# Side-chain requirements for a nanobody against a GNAT family acetyltransferase

The site on this GNAT family acetyltransferase from Pseudomonadota posed a mixed chemical problem: a binder had to cover aromatic, aliphatic and proline side chains while accommodating nearby charges of both signs.

Target sequence: MPELTDPLKALLSFQHALQNRMVVPRPGELDPSVLVYADRPAGEPRFTYVRLEGLKVAALVNFTPSDPFEPGIPCYGIGYAVHQNFRGQGRAQSLVKAAIAELRNGLARNGIPIFHIEAIVGADNIASQHVAAATLSPDAKPGTDQYSGVPIFQYVRKIEPR

Starting nanobody: QVQLQESGGGLVQAGGSLRLSCAASGSDIVFLRVGWYRQAPGKQRELVAHSLSSRTVYYADSVKGRFTISRDNAKNTVYLQMNSLKPEDTAVYYCNAGHDIVSGSGTDYWGQGTQVTVSS

Predicted complex (target, then binder):
């Protein structure tokens, strides 16, 4: 089950896959500096967005399926990370904004105009909370992770037609 | 490479039900997004239901609560259960499948369509 939601591990894994030519990402349609890759681990779609600095992955965003809030409207869990050697307060926020725009564009092109994005962020992860607040919703919902018992905040954004 | 064959269409009275089937070959539907579109005479083809995965689905507002998309991975088959049918649902229904929806054009595969006619 889902260590798929550890975005720093995803970033490092993607760096390895890219270096070994195991993945061939495409440039984004809206922002060609964003590289986009889609796969289906265990039959579930995953959409990955990265920015490079030279040959290294500086930042990563991914989307994976999450339980829907409304029947018949898809929900995607979002994960994001910045490589420690490329820390800057703007990289995660910038890439999250670009990735949401690219995902919206791709889903709309396929006849899906509406979906939710959900971020689950640890209560001790202040940097990720700032990113989620700036990109998804200023209204965090406090909660507890059902499996680990740790405190979290939930951020939800509904993406609608223009 | 991927071939899609629809079946299950026909004539049904308003309020009735039909189940459409879409048998896939050439690829395992586990690795595909799949969906149903419809086209009424003189209208553009429109999305009815989309299964991005077994747990992630989209329905058009006009069919929400009445239609259900599902998969049987063992039979490599996609279904559309259509309940409480209305004359407005009369159309040719097409099965669709594809790989990539996030960057550029992915290859889409289409069936030949199956007619659904709902009489008053």
């Amino acid at each position: 089950m889902p260590e798929l939601t550890d975005p720093l591990k995803a970033l490092l894994s993607f760096q390895h896959a890219l270096q070994n030519r195991m993945v061939v990402p495409r440039p984004g349609e809206l922002d060609p500096s964003v590289l986009v890759y889609a796969d289906r681990p265990a039959g579930e779609p995953r959409f990955t967005y990265v920015r490079l600095e030279g040959l290294k992955v500086a930042a990563l965003v991914n989307f994976t399926p999450s339980d829907p809030f409304e029947p018949g409207i898809p929900c995607y869990g979002i994960g994001y990370a910045v490589h420690q050697n490329f820390r800057g307060q703007g990289r995660a926020q910038s890439l999250v904004k670009a990735a949401i725009a690219e995902l919206r564009n791709g889903l709309a092109r396929n006849g899906i105009p509406i979906f939710h994005i959900e971020a689950i962020v640890g209560a001790d992860n202040i940097a990720s909370q700032h990113v989620a607040a700036a990109t998804l919703s200023p209204d965090a919902k406090p909660g507890t992770d059902q499996y680990s018992g740790v405190p979290i905040f939930q951020y939800v954004r509904k993406i609608e037609p223009r | 490479q991927v071939q899609l064959q629809e079946s299950g269409g026909g004539l049904v009275q308003a309020g009735g039900s039909l189940r459409l089937s879409c048998a896939a070959s050439g690829s395992d539907i586990v690795f595909l997004r799949v969906g149903w579109y419809r086209q009424a005479p003189g209208k553009q083809r429109e999305l009815v239901a989309h299964s991005l995965s077994s747990r992630t689905v989209y329905y058009a507002d006009s069919v929400k609560g009445r239609f259900t998309i599902s998969r049987d991975n063992a039979k490599n088959t996609v279904y559309l259960q259509m309940n409480s049918l209305k004359p407005e649902d009369t159309a040719v229904y097409y099965c669709n499948a594809g790989h990539d929806i996030v960057s550029g054009s992915g290859t889409d595969y289409w069936g030949q369509g199956t007619q659904v006619t709902v009489s008053s």

Residues are numbered sequentially along each chain, not by an antibody convention. Every structure and effect described here came from a computed prediction, and none was measured. Each candidate was made from the running best, initially the starting nanobody.

## 1. T56A and G104R

Binder Thr56, in CDR2, rested against target Pro74, and the backbone of CDR3 Gly104 hydrogen-bonded to target Glu29. As long as T56A and G104R were included, the binder was predicted to underperform the running best by far. It could not be placed reliably on the target, so contacts could not show which change was responsible.

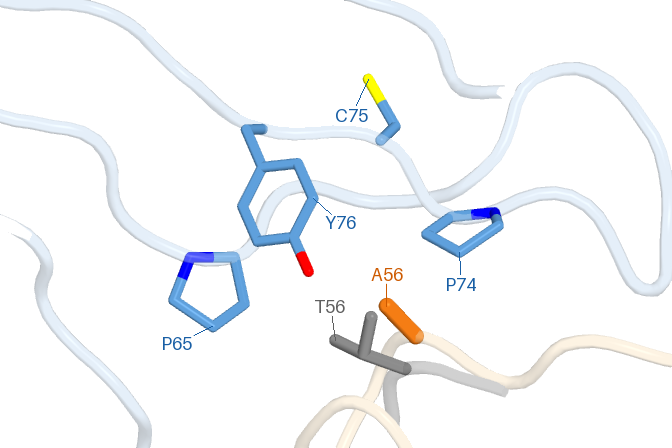
T56A laid onto the earlier pose, with the old side chain gray, the new one orange and target Pro65, Pro74, Cys75 and Tyr76 blue. Only one of the repeated predictions is pictured each time, with dashes for its possible hydrogen bonds; a bond that most other predictions lack is treated as absent in the text.

## 2. V57I

Binder Val57, in CDR2, only grazed target Gly72, Ile73 and Pro74. Carrying V57I, the modelled complex appeared less stable than the running best. Ile57 remained equally peripheral, but binder Leu52 lost contact with target Pro74, suggesting that the extra bulk disturbed the loop indirectly.

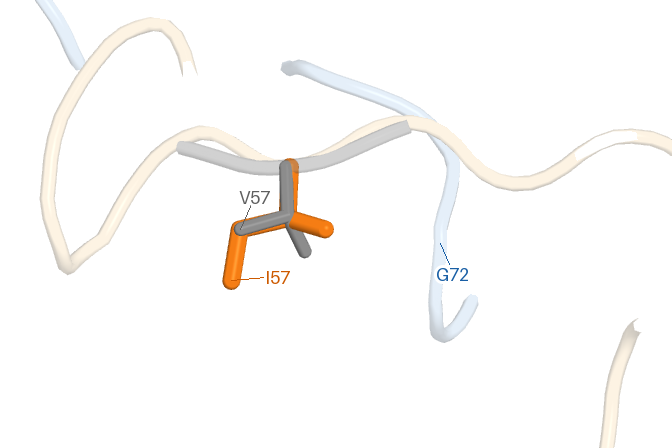
V57I beside target Gly72.

## 3. V102S

Binder Val102, in CDR3, lay against target Phe47. The expectation from the model was that V102S greatly weakened binding. Ser102 still reached Phe47, but a small hydroxyl side chain was probably a poor substitute for branched hydrocarbon against an aromatic ring.

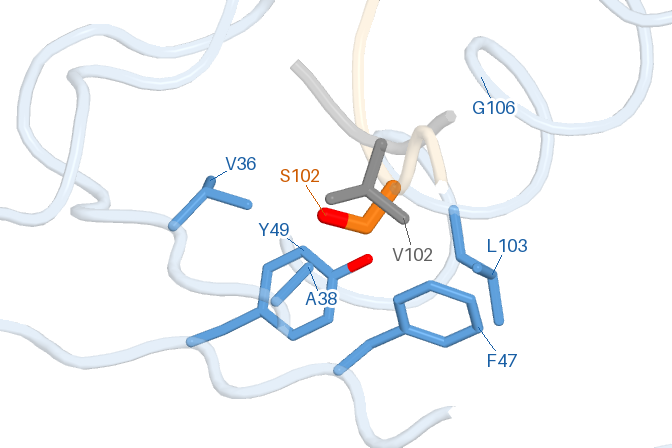
V102S among target Val36, Phe47, Tyr49 and Leu103.

## 4. I101M

Binder Ile101, in CDR3, touched target Phe47, Leu107 and Asn110. When I101M was introduced, the predicted verdict for binding was severe impairment. Met101 kept Leu107 and Asn110 and made a backbone hydrogen bond to the latter, but lost Phe47, while binder Arg55 left target Glu44. Flexible, unbranched methionine may have filled this space less well than isoleucine.

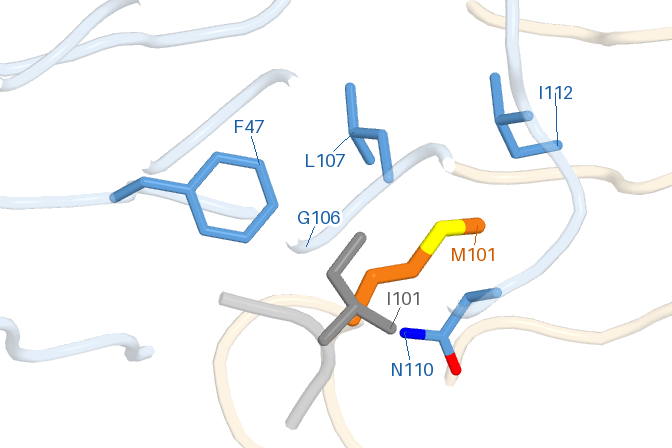
I101M near target Phe47, Leu107, Asn110 and Ile112.

## 5. D100E

Binder Asp100, in CDR3, formed a salt bridge with target Arg26. The binder with D100E fell far short of the running best in predicted binding. Glu100 held no stable contact, and framework Tyr37 lost its hydrogen bond to the backbone of target Asn110. Since the charge was conserved, the added methylene probably misplaced the carboxylate.

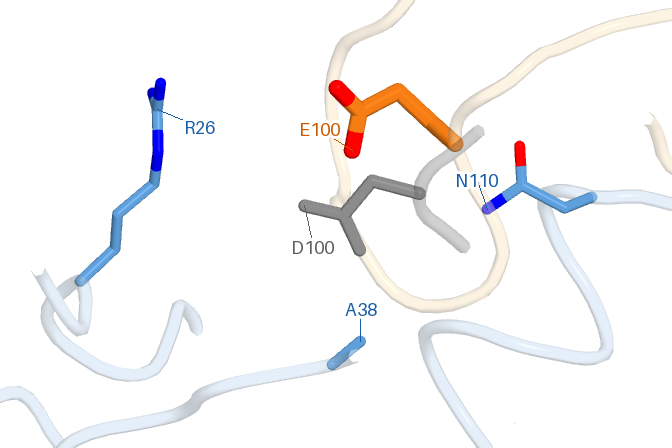
D100E with target Arg26, Ala38 and Asn110.

## 6. V102L and D108E

In CDR3, Val102 touched target Phe47, whereas Asp108 had no consistent partner. With V102L and D108E included, the binder was predicted to outbind the running best, and both changes were carried forward.

Leu102 reached target Val36 and Leu103 as well as Phe47, and Glu108 remained unengaged. Binder Leu52 gained target Leu107, and framework Arg71 no longer sat near the like charge of target Arg40. Fuller hydrophobic coverage by leucine was the likelier cause, although it was not tested alone.

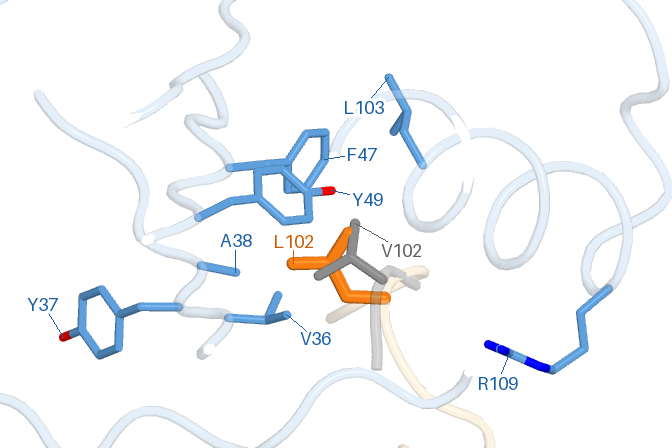
V102L among target Val36, Phe47, Tyr49 and Leu103.

## 7. R55V

Binder Arg55, in CDR2, leaned on target Glu44, hydrogen-bonded to the Pro65 backbone and formed a salt bridge with Asp67. Carrying R55V, the computed complex appeared far less stable than the running best. No dependable binding arrangement emerged. Valine presumably lacked both the reach and the positive charge suited to this acidic patch.

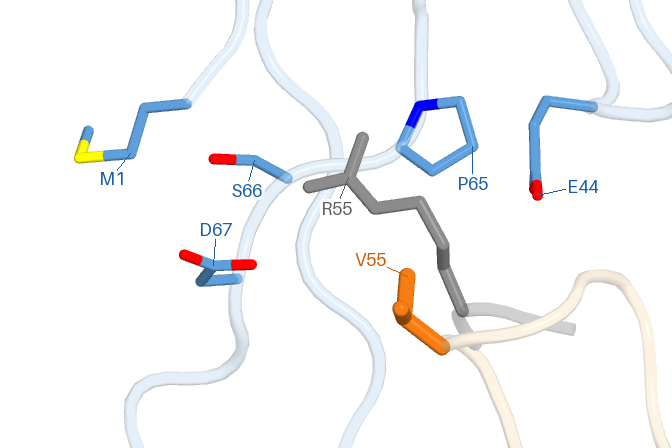
R55V near target Glu44, Pro65, Ser66 and Asp67.

## 8. S53T and L102D

Binder Ser53, in CDR2, hydrogen-bonded to target Glu44 and touched Pro45, while binder Leu102 covered target Val36, Phe47 and Leu103. The prediction was that S53T with L102D sharply weakened binding. The binder's position became uncertain. The cost of burying a carboxylate among nonpolar residues was a plausible cause, but the extra methyl of Thr53 may have contributed.

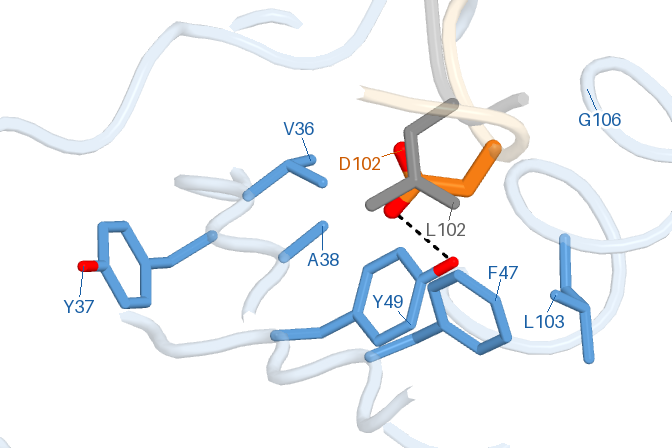
L102D among target Val36, Phe47, Tyr49 and Leu103.

## 9. G104P

Binder Gly104 met target Glu29 through a backbone hydrogen bond. When G104P was introduced, the computed verdict for binding was improvement, and this candidate became the running best. Pro104 gave up the hydrogen bond and lay against target Glu29 and Arg109. Its ring probably added contact surface and restricted CDR3, lowering the cost of ordering the loop.

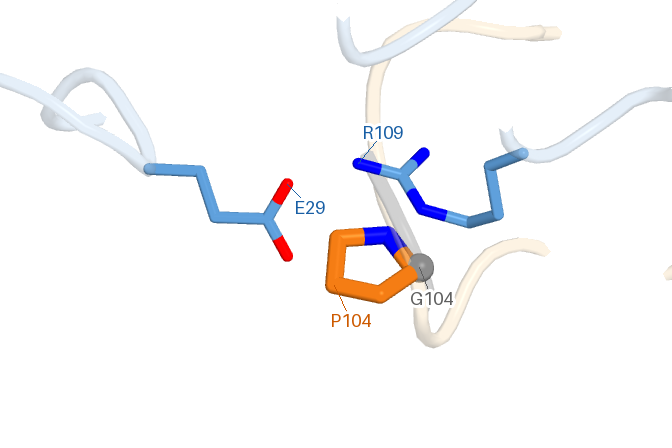
G104P with target Glu29 and Arg109.

## 10. T56S and V57I

Binder Thr56 rested on target Pro74, and its neighbour Val57 skimmed target Gly72, Ile73 and Pro74. The binder with T56S and V57I outbound the running best in the prediction, and both changes were kept.

Ser56 touched target Pro65 instead, while Ile57 stayed marginal. Binder Leu52 exchanged target Pro74 and Ile112 for Pro45, Phe47 and Tyr76, and binder Arg55 left target Glu44. This repacking of CDR2 may explain the gain. V57I alone had been unfavorable in the starting design, so the benefit could reflect Ser56, the pairing or the altered background.

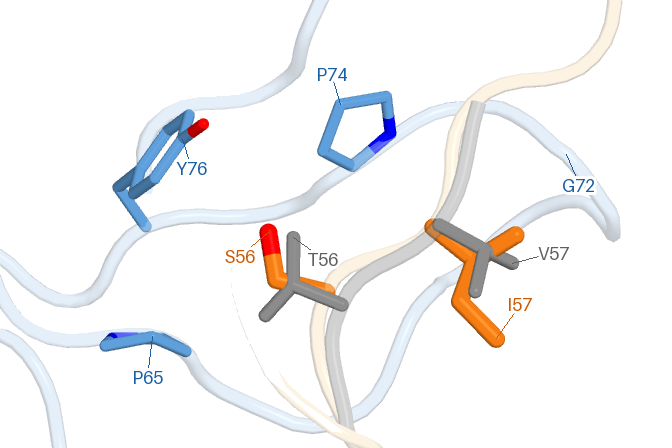
T56S and V57I near target Pro65, Gly72, Pro74 and Tyr76.

## 11. Y58S and L102A

Binder Tyr58, in CDR2, spanned target Pro74, Ile112, Pro113 and Ile114. Binder Leu102 now touched target Phe47, Leu103 and Gly106, with a backbone hydrogen bond to Arg26. As long as Y58S and L102A were present, the binder was expected to trail the running best by a wide margin. The model found no trustworthy placement. Both changes removed nonpolar bulk, and either could have caused the loss.

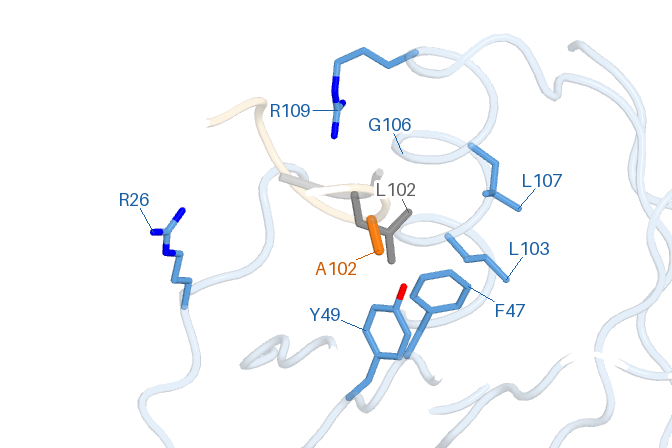
L102A near target Arg26, Phe47, Leu103 and Gly106.

## 12. I57H and Y58F

Binder Ile57 brushed target Gly72, Ile73 and Pro74, while binder Tyr58 covered target Pro74 and Ile112 through Ile114. Carrying I57H and Y58F, the predicted complex appeared much less stable than the running best.

His57 remained peripheral, and Phe58 lost Ile114. Binder Leu52 moved from target Pro45 and Phe47 back to Pro74 and Ile112, and CDR1 Phe31 lost a backbone hydrogen bond to target Arg40. The missing hydroxyl, the polar histidine or both may have unsettled CDR2.

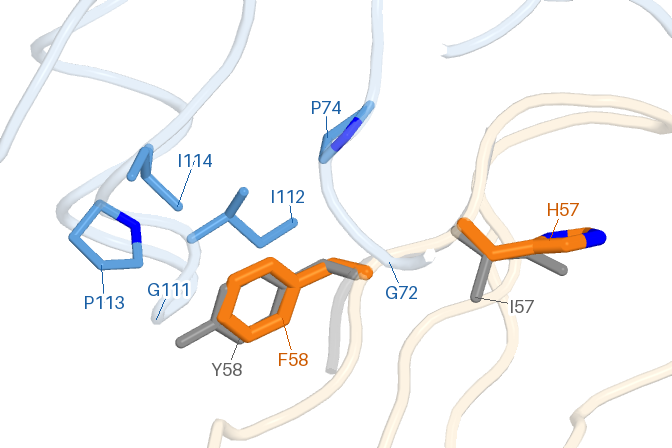
Y58F and I57H with target Gly72, Pro74, Ile112, Pro113 and Ile114.

## 13. I101A and L102E

Binder Ile101 and Leu102 together covered target Phe47, Leu103, Gly106, Leu107 and Asn110. The model suggested that I101A with L102E weakened binding severely.

Ala101 retained only a backbone hydrogen bond to target Asn110. Binder Glu102 still touched target Phe47 and gained a salt bridge with Arg26 and a hydrogen bond to Tyr49, but approached the target's own Glu102. The new polar contacts apparently could not offset the lost packing and the charge repulsion, although the two changes were not separated.

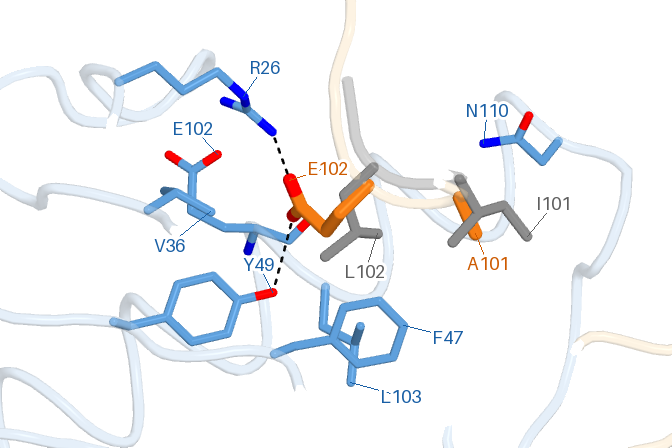
L102E and I101A among target Arg26, Phe47, Tyr49, Glu102 and Asn110.

## 14. D100S

Binder Asp100 was still paired with target Arg26. When D100S was introduced, the predicted result for binding was a large impairment. The binder shifted, and Ser100 made a backbone hydrogen bond to target Arg109 in place of the salt bridge. CDR1 Asp28 and Val30 engaged target Arg40, while framework Tyr37 and Leu47 lost target Asn110 and Gly111, respectively. Together with D100E, this suggested that both the charge and the length of aspartate mattered.

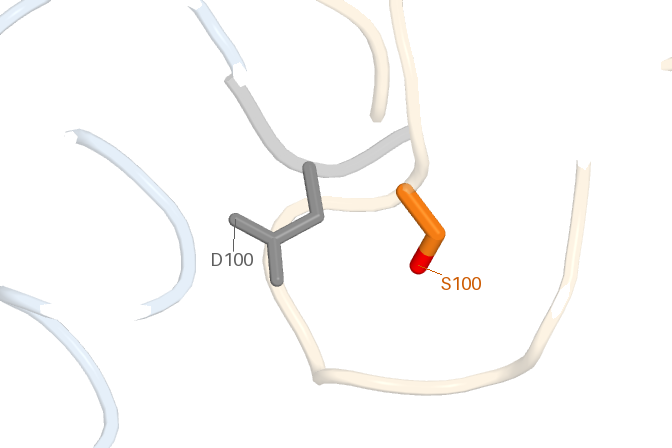
D100S with the old binder laid onto the new pose and no target residue close enough to draw.

## 15. Y59K and L102Y

Binder Tyr59, in CDR2, touched target Gly72 and shared a backbone hydrogen bond with it, while binder Leu102 sat against target Phe47, Leu103 and Gly106. The binder with Y59K and L102Y was computed to underperform the running best.

Lys59 preserved both Gly72 interactions. Tyr102 hydrogen-bonded to target Tyr49 and the backbones of Glu102 and Leu103, but no longer covered Phe47. Binder Asp100 also lost its salt bridge, and binder Pro104 left target Glu29. The larger ring may have displaced its CDR3 neighbours, though an effect of Lys59 could not be excluded.

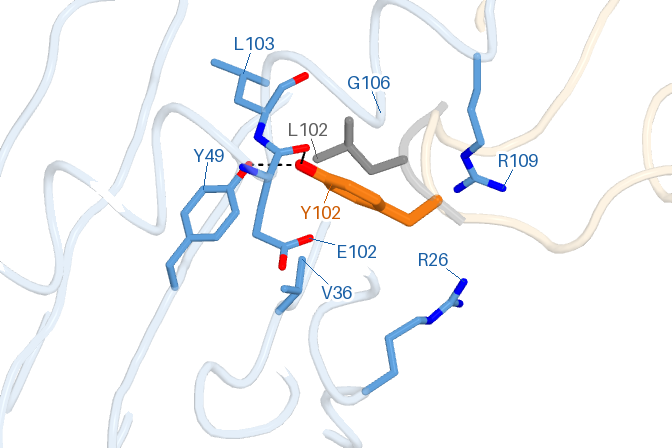
L102Y among target Arg26, Val36, Tyr49, Glu102 and Leu103.

## 16. I57V and I101M

Binder Ile57 lay at the edge of the interface, whereas Ile101 contacted target Phe47, Leu107 and Asn110. With I57V and I101M included, the binder was predicted to underperform the running best. Both positions kept their contacts, but binder Leu52 traded target Pro45, Phe47 and Tyr76 for Ile112, and binder Arg71 again approached target Arg40. These indirect effects may account for the decline, which agreed with the earlier I101M result without isolating either change.

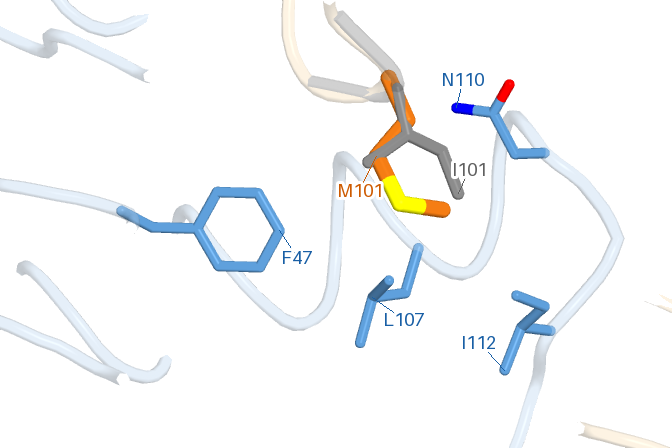
I101M with target Phe47, Leu107, Asn110 and Ile112.

## 17. I57V and G106L

Binder Ile57 lightly touched target Gly72, Ile73 and Pro74, and CDR3 Gly106 had no lasting contact. Carrying I57V and G106L, the modelled complex appeared less stable than the running best. Val57 kept the same faint contacts, and Leu106 scarcely reached target Asn110. The contacts did not explain this result.

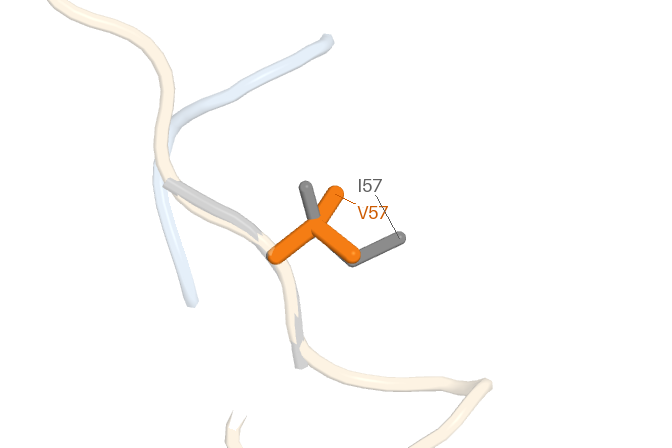
I57V, with no target residue near enough to be shown.

## The best design and what the target favored

The best design overall was candidate 10, which carried T56S, V57I, V102L, G104P and D108E. It was predicted to bind far better than the starting nanobody, with a confidently modelled interface.

Final sequence: QVQLQESGGGLVQAGGSLRLSCAASGSDIVFLRVGWYRQAPGKQRELVAHSLSSRSIYYADSVKGRFTISRDNAKNTVYLQMNSLKPEDTAVYYCNAGHDILSPSGTEYWGQGTQVTVSS

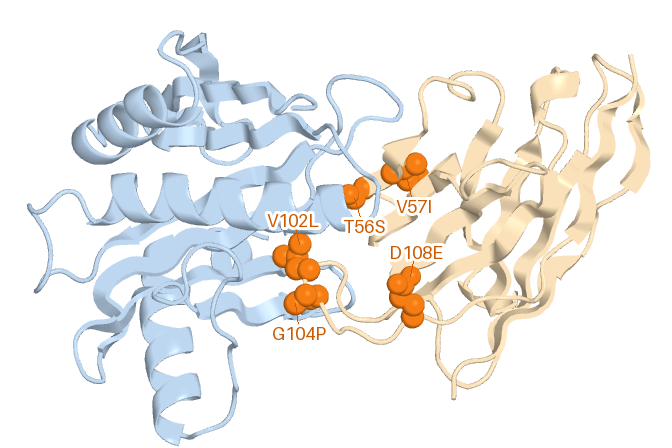
The whole final complex, with the target pale blue, the binder pale orange and side chains that differ from the start as orange spheres.

In CDR3, the predictions favored a short acid followed by two branched aliphatic residues: Asp100 paired with target Arg26, and Ile101 and Leu102 covering target Phe47 and the adjacent helix. Proline was preferred to glycine at binder position 104.

In CDR2, they favored long, cationic Arg55 beside target Asp67, and designs that kept Tyr58 across target Pro74 and Ile112 through Ile114. Binder Ser56 and Ile57 were supported as a pair, with Leu52 settling against target Pro45, Phe47 and Tyr76.

The predictions argued against lengthening or neutralizing binder Asp100, and against methionine at 101, serine at 102 and valine at 55. Acidic, very small or aromatic residues at 102, alanine at 101 and replacements for Tyr58 also fared poorly, though only in combined changes. Additional hydrogen bonds did not rescue candidates that gave up nonpolar packing on this target.